A leucine surrounded by aspartates marks a helical patch on this target, an Iodobacter protein containing an extradiol ring-cleavage dioxygenase LigAB LigA subunit domain.

Target sequence: MNEITSVSLKHEKIRKNLNYRILMQIRDEMIRDPALAMAEYGIHPADVDLLRDGDVEDLKAIADRMTSPIFKLKPISALQQGYGVNMVVFHEMRDAENA

Starting binder, a nanobody of 116 residues: EVQLVESGGGLVQAGGSLGLSCSASGLISSVDYTGWYRQAPGKQREFVARIWIIGFISYADTVKGRFTISRDNAKNTVYLQMNSLKPEDTAVYYCSSSENRYNKYWGQGTLVTVSS

Predicted complex (target, then binder):
Amino acid sequence: MNEITSVSLKHEKIRKNLNYRILMQIRDEMIRDPALAMAEYGIHPADVDLLRDGDVEDLKAIADRMTSPIFKLKPISALQQGYGVNMVVFHEMRDAENA
Amino acid sequence: EVQLVESGGGLVQAGGSLGLSCSASGLISSVDYTGWYRQAPGKQREFVARIWIIGFISYADTVKGRFTISRDNAKNTVYLQMNSLKPEDTAVYYCSSSENRYNKYWGQGTLVTVSS
């Protein structure tokens, strides 16, 4: 096993564990307030039962199939520019589904 | 009301394969998922595999790569293909379905015995 392969496997494991922890948080919010969580995280209606009612094994399986981080940061510098402040806030709420 | 009937249990040698089926009757369109659980003598019942109505599948770590769950919607039947069986897989296997988060239905179970 070469060093490049070992580093890639370690990075993949770290990403999957991060995604799993985020999914657990999303489930907790789906249990507490489904309508708010769906809007905040852009949850597709077909996935509601799985994300809200799934147990540890379901969330782990979801995270194991992901090949990238579940979220993407929007440019932090853009938050300070004031480009259509109301529009930016509104689109960030909607665009969370595209991250 | 949903009624579940398991079949396919039996005796098999270690390293062998066995297929289980779970046939459902009644109002199954309201079921969120169907899964397999197992209980060995003197142990607590444990999760094996689950298939959600949207097609998402989950496995217990102990069976991942060896067991395959699948669904035939036309026959209202869920299958569990068990390969590379080990003596530790010996248990009564139960089919279970969950309806609307609050109602769970259980079959009577089918015994799987894996001899060394």

Every replacement is in the binder, and numbering runs sequentially along each chain, without an antibody scheme. All structures and binding outcomes are predictions, untested by experiment.

## Positions 50 and 52

What do asparagine in place of Arg50 and tyrosine in place of Trp52 do in CDR2?

The variant is predicted to bind more weakly than the start. It gives up a positive charge and shrinks an aromatic ring, but neither design has a reliable pose from which to read contacts.

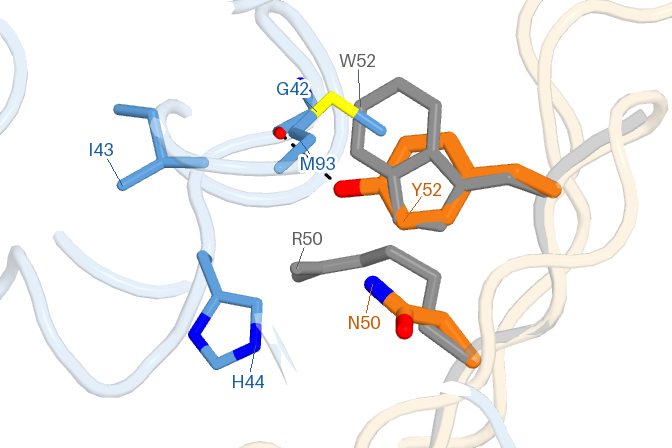
Asn50 and Tyr52 (orange) appear with the overlaid old binder's side chains (gray) and target Gly42, Ile43, His44 and Met93 (blue). Here and below, any dashes link polar atoms that lie close in one sampled model; the discussion ignores those that don't recur across predictions.

## Another pair at 50 and 52

How about histidine in place of Arg50 and glutamine in place of Trp52?

These are expected to hurt. Both side chains get smaller, though with the binder's placement uncertain, neither can be singled out.

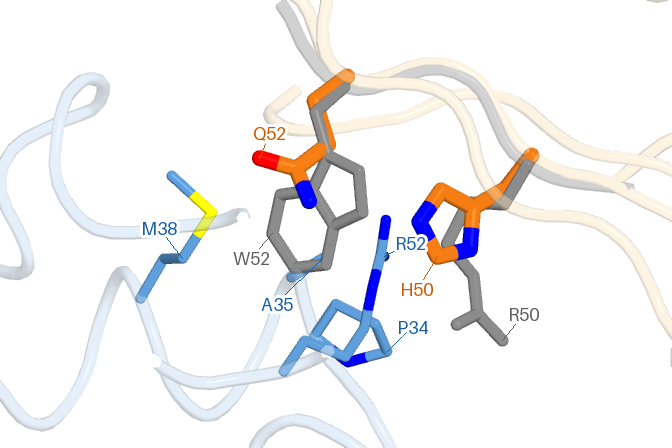
His50 and Gln52, with the old binder overlaid, are shown near target Pro34, Ala35, Met38 and Arg52.

## Position 56

What follows from glutamine in place of Phe56, also in CDR2?

Predicted binding is weaker. This lone replacement suggests that the ring is useful, although no dependable pose shows why.

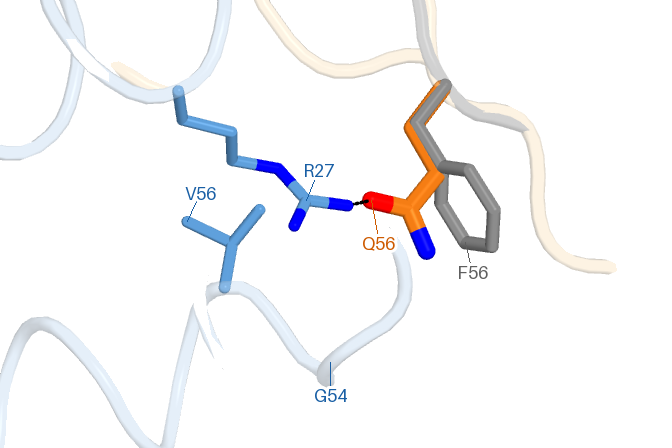
Gln56 and the overlaid Phe56 appear with target Arg27, Gly54 and Val56.

## Position 101

How does tryptophan in place of Arg101 fare in CDR3?

It is expected to reduce affinity. Losing the positive charge may matter, but the binding geometry remains unresolved.

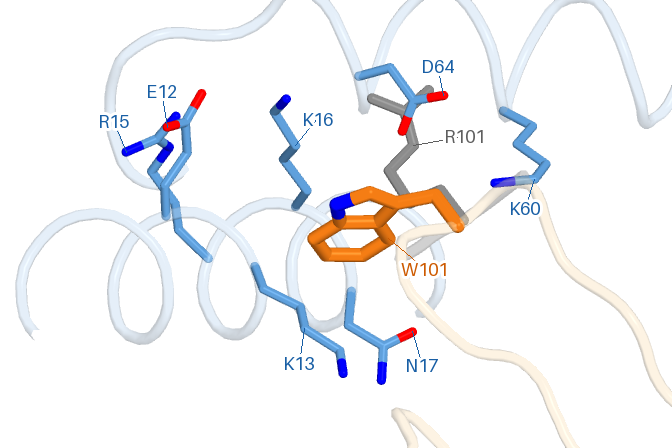
Trp101 and the overlaid Arg101 are drawn with target residues including Lys13, Lys16, Lys60 and Asp64.

## Positions 50 and 58

What happens with glutamine in place of Arg50 and isoleucine in place of Ser58?

This CDR2 variant is predicted to bind more weakly. A charge and a hydroxyl disappear together, and there is no trustworthy interface to interpret.

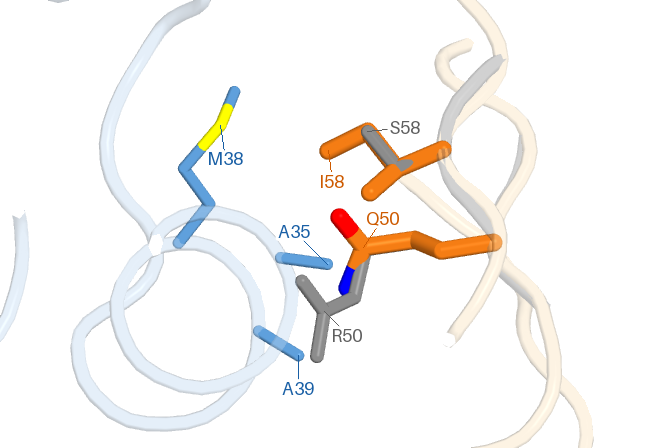
Gln50 and Ile58, with the old binder overlaid, appear beside target Ala35, Met38 and Ala39.

## Positions 50 and 57

And asparagine in place of Arg50 with leucine in place of Ile57?

This CDR2 pair is expected to hurt, and its pose is uncertain. Each variant lacking Arg50 has fallen behind, though always with a second replacement clouding the cause.

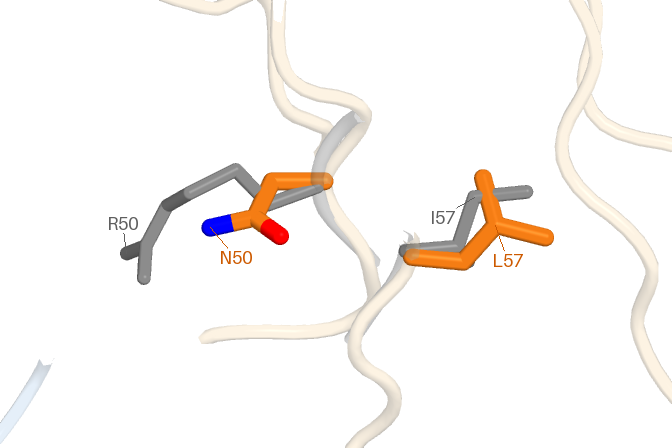
Asn50 and Leu57 are shown with the old binder overlaid and no target residue close enough to draw.

## Positions 54 and 101

What comes of glycine in place of CDR2's Ile54 and glutamate in place of Arg101?

Predicted binding is weaker, so the start remains the best design so far. Either added flexibility or the reversed charge could be responsible; the structure is too uncertain to say.

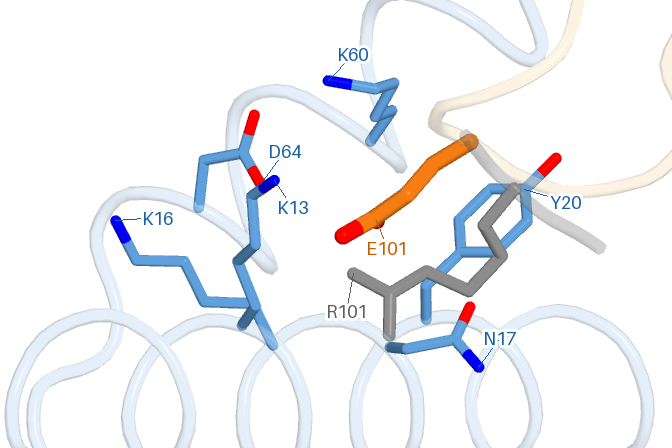
Glu101 and the overlaid Arg101 appear with target residues including Lys13, Lys16, Tyr20 and Lys60.

## Positions 56 and 58

What about tryptophan in place of Phe56 and arginine in place of Ser58?

Together they are expected to reduce affinity. Both add bulk to CDR2, but without a settled pose, crowding is only a guess.

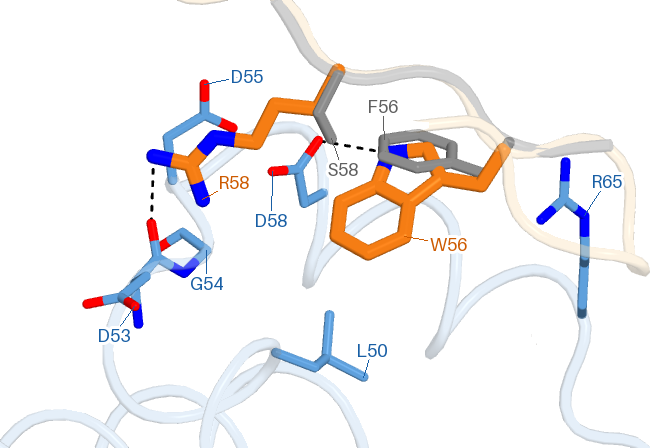
Trp56 and Arg58, with the old binder overlaid, are drawn with target residues including Leu50, Asp55, Asp58 and Arg65.

## Position 32

What does isoleucine in place of Asp32 do in CDR1?

The variant is predicted to bind far more tightly and becomes the best design so far. A reliable pose emerges, with Ile32 resting against target Asp49 and Asp53. The old aspartate was probably repelled by these carboxylates, whereas an uncharged side chain can lie alongside them.

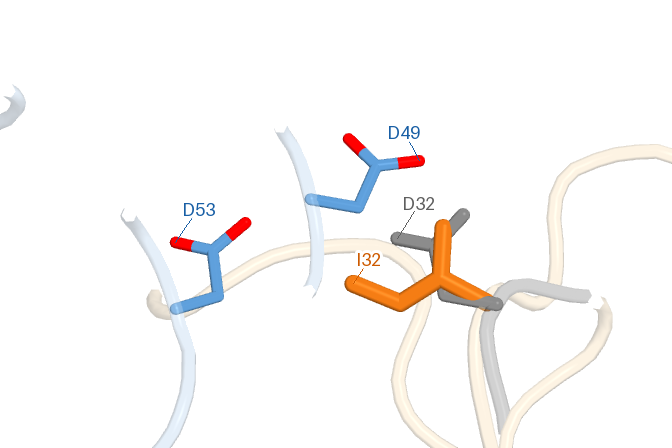
Isoleucine in place of Asp32 is shown with target Asp49 and Asp53.

## Positions 56 and 101

With Ile32 kept, how do valine in place of Phe56 and asparagine in place of Arg101 fare?

Predicted binding is far weaker, and the pose becomes unreliable. Beforehand, Phe56 lies against target Leu50, Ala61, Ile62 and Arg65, while Arg101 touches target Ile31 and holds target Asp53 through a salt bridge and a backbone hydrogen bond. Valine probably underfills the largely hydrophobic patch, and asparagine cannot pair charges. Either loss could dominate.

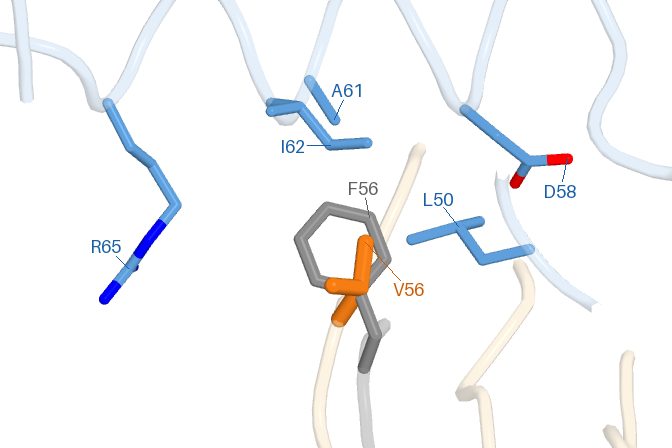
Valine in place of Phe56 appears with target Leu50, Asp58, Ala61, Ile62 and Arg65.

## Position 58

What does arginine in place of Ser58 do alone?

Predicted binding is about the same, and the variant is set aside. Serine hydrogen-bonds to target Asp58; arginine forms salt bridges with target Asp55 and Asp58 and reaches Glu57 and Ala61. However, binder Trp52 loses its contact with target Asp53 and its hydrogen bond to Asp58, and binder Phe47 leaves target Glu57. The gains and losses may cancel.

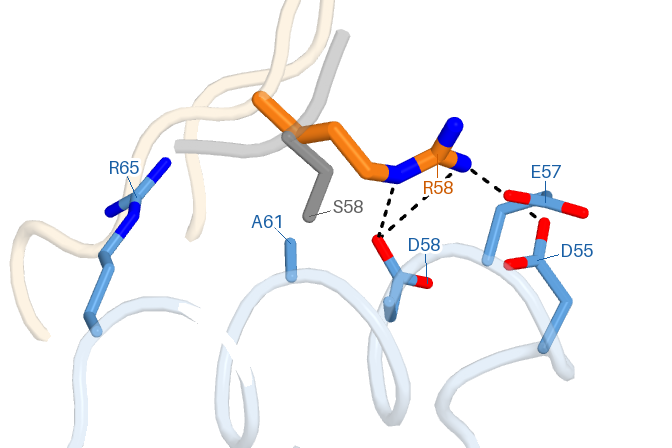
Arginine in place of Ser58 is drawn with target Asp55, Glu57, Asp58, Ala61 and Arg65.

## Positions 54 and 58

What if asparagine in place of Ile54 accompanies arginine in place of Ser58?

The pair is expected to enhance affinity, and both carry forward. Where Ile54 touched target Leu50, Asn54 meets target Ala46 and hydrogen-bonds to Asp47. Arg58 again trades serine's hydrogen bond for salt bridges. Since that alone made little difference, Asn54 probably supplies the gain, by itself or in concert with Arg58.

There are apparent costs: binder Lys64 loses a salt bridge to target Asp64, binder Phe47 and Arg50 lose some packing, and binder Arg101 approaches the like-charged target Arg27.

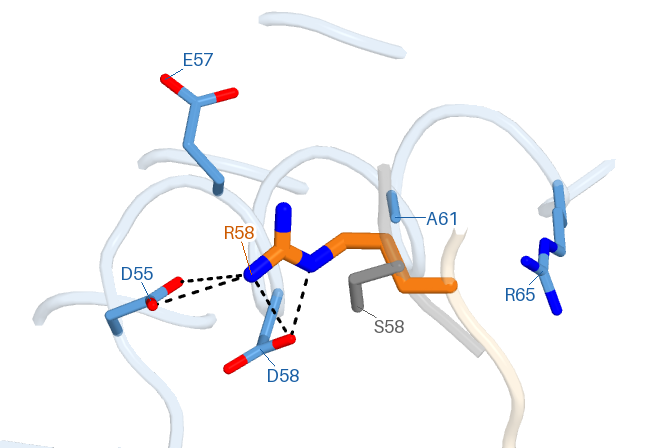
This variant's arginine in place of Ser58 appears with target Asp55, Glu57, Asp58, Ala61 and Arg65.

## Position 28

What is the effect of valine in place of Ile28 in CDR1?

Predicted binding is essentially unchanged, so Ile28 stays. Neither side chain touches the target consistently, which may explain the indifference. Elsewhere, binder Arg101 leaves target Arg27 and gains a salt bridge with target Asp53, without evident benefit.

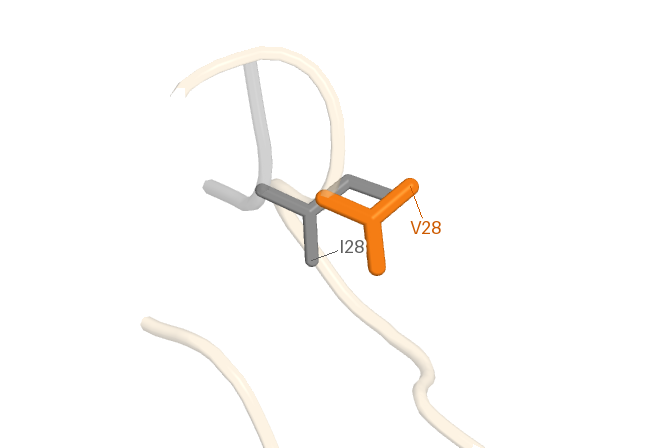
Valine in place of Ile28 is shown with no target residue in drawing range.

## Positions 32 and 56

How do valine in place of Ile32 and leucine in place of Phe56 compare with the best design so far?

They are expected to hurt greatly. The binder no longer has a dependable pose, where Ile32 had met target Asp49 and Asp53 and Phe56 had covered the patch around target Leu50 and Ile62. Both replacements are hydrophobic but smaller, suggesting that size or shape matters at one position or both.

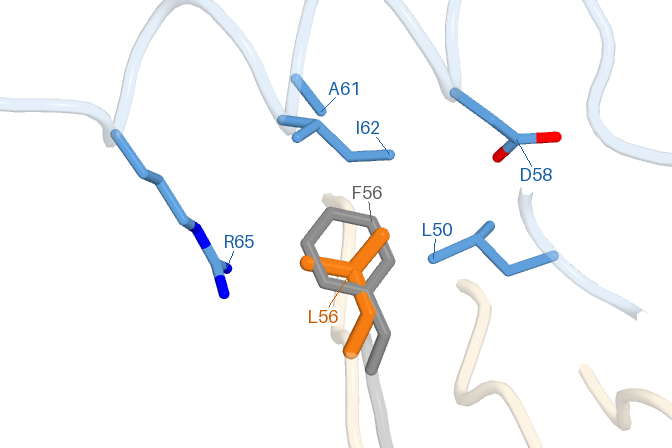
Leucine in place of Phe56 is drawn with target Leu50, Asp58, Ala61, Ile62 and Arg65.

## Positions 33 and 99

What about asparagine in place of CDR1's Tyr33 and threonine in place of CDR3's Glu99?

The variant is predicted to bind more tightly, and both replacements are kept. Neither position makes lasting contact with the target, before or after. Binder Arg101 gains a salt bridge to target Asp53 and exchanges target Arg27 for Arg52 as a like-charged neighbour. That bridge also appeared with Val28, so the contacts do not readily explain the gain. Removing a negative charge from a binder facing an acidic surface may contribute.

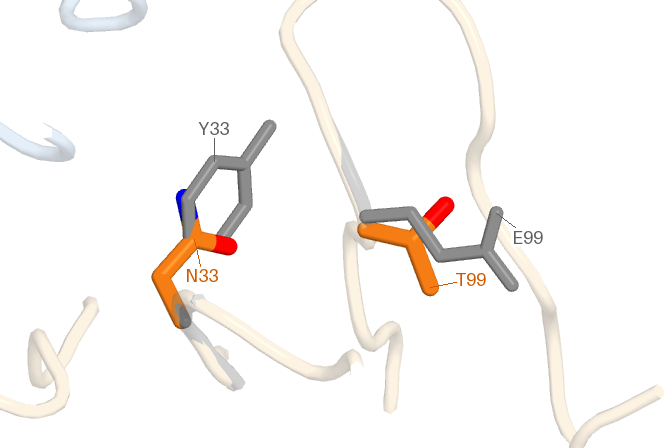
Asn33 and Thr99 replace tyrosine and glutamate, with no target residue near enough to show.

## Position 50

What does tyrosine in place of Arg50 do?

It is expected to reduce affinity, so Arg50 stays. Arginine forms salt bridges with target Asp55 and Asp58, whereas tyrosine finds no steady partner. This isolated replacement points to the value of positive charge here.

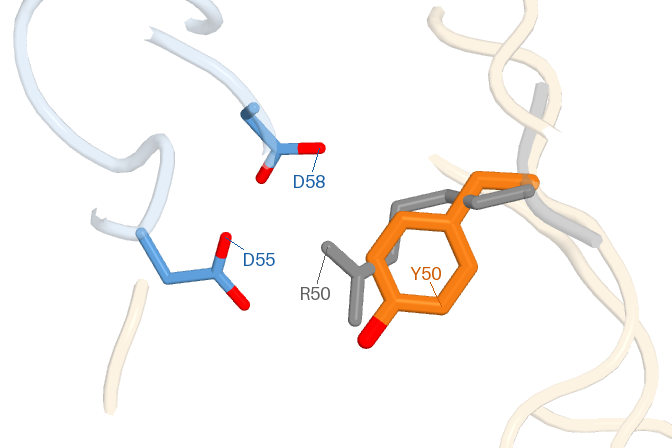
Tyrosine in place of Arg50 appears with target Asp55 and Asp58.

## What the target wants

The best design overall carries Ile32, Asn33, Asn54, Arg58 and Thr99, and is predicted to bind far more tightly than the start, with a confidently modelled interface.

Its sequence: EVQLVESGGGLVQAGGSLGLSCSASGLISSVINTGWYRQAPGKQREFVARIWINGFIRYADTVKGRFTISRDNAKNTVYLQMNSLKPEDTAVYYCSSSTNRYNKYWGQGTLVTVSS

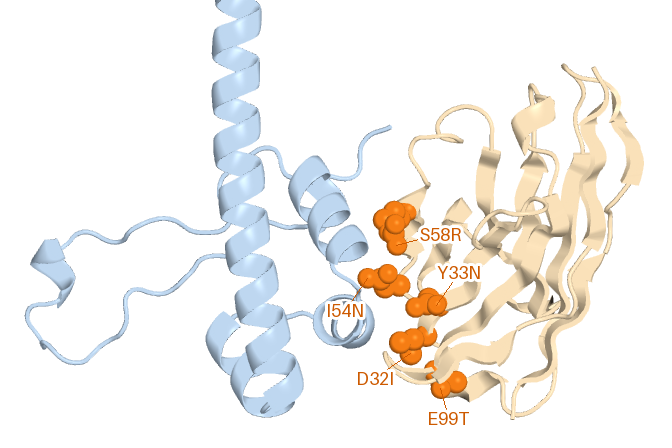
The whole complex shows the target in pale blue, the binder in pale orange and side chains changed from the start as orange spheres.

The predictions favor positive charge facing the target's aspartates: binder Arg50 and Arg58 at target Asp55 and Asp58, and binder Arg101 at target Asp53. They also favor aromatic cover for target Leu50, supplied by binder Trp52 and Phe56, although Trp52 is never replaced alone. A small polar residue appears to suit binder position 54, beside target Asp47, while binder Ile57 adds a backbone hydrogen bond to target Arg65. Away from direct contact, Asn33 and Thr99 are favored as a pair.

Above all, the predictions favor uncharged isoleucine at binder position 32, against target Asp49 and Asp53. They argue against aspartate there, against giving up the binder's Arg50 or Arg101, and against trading Phe56 for a smaller or polar side chain.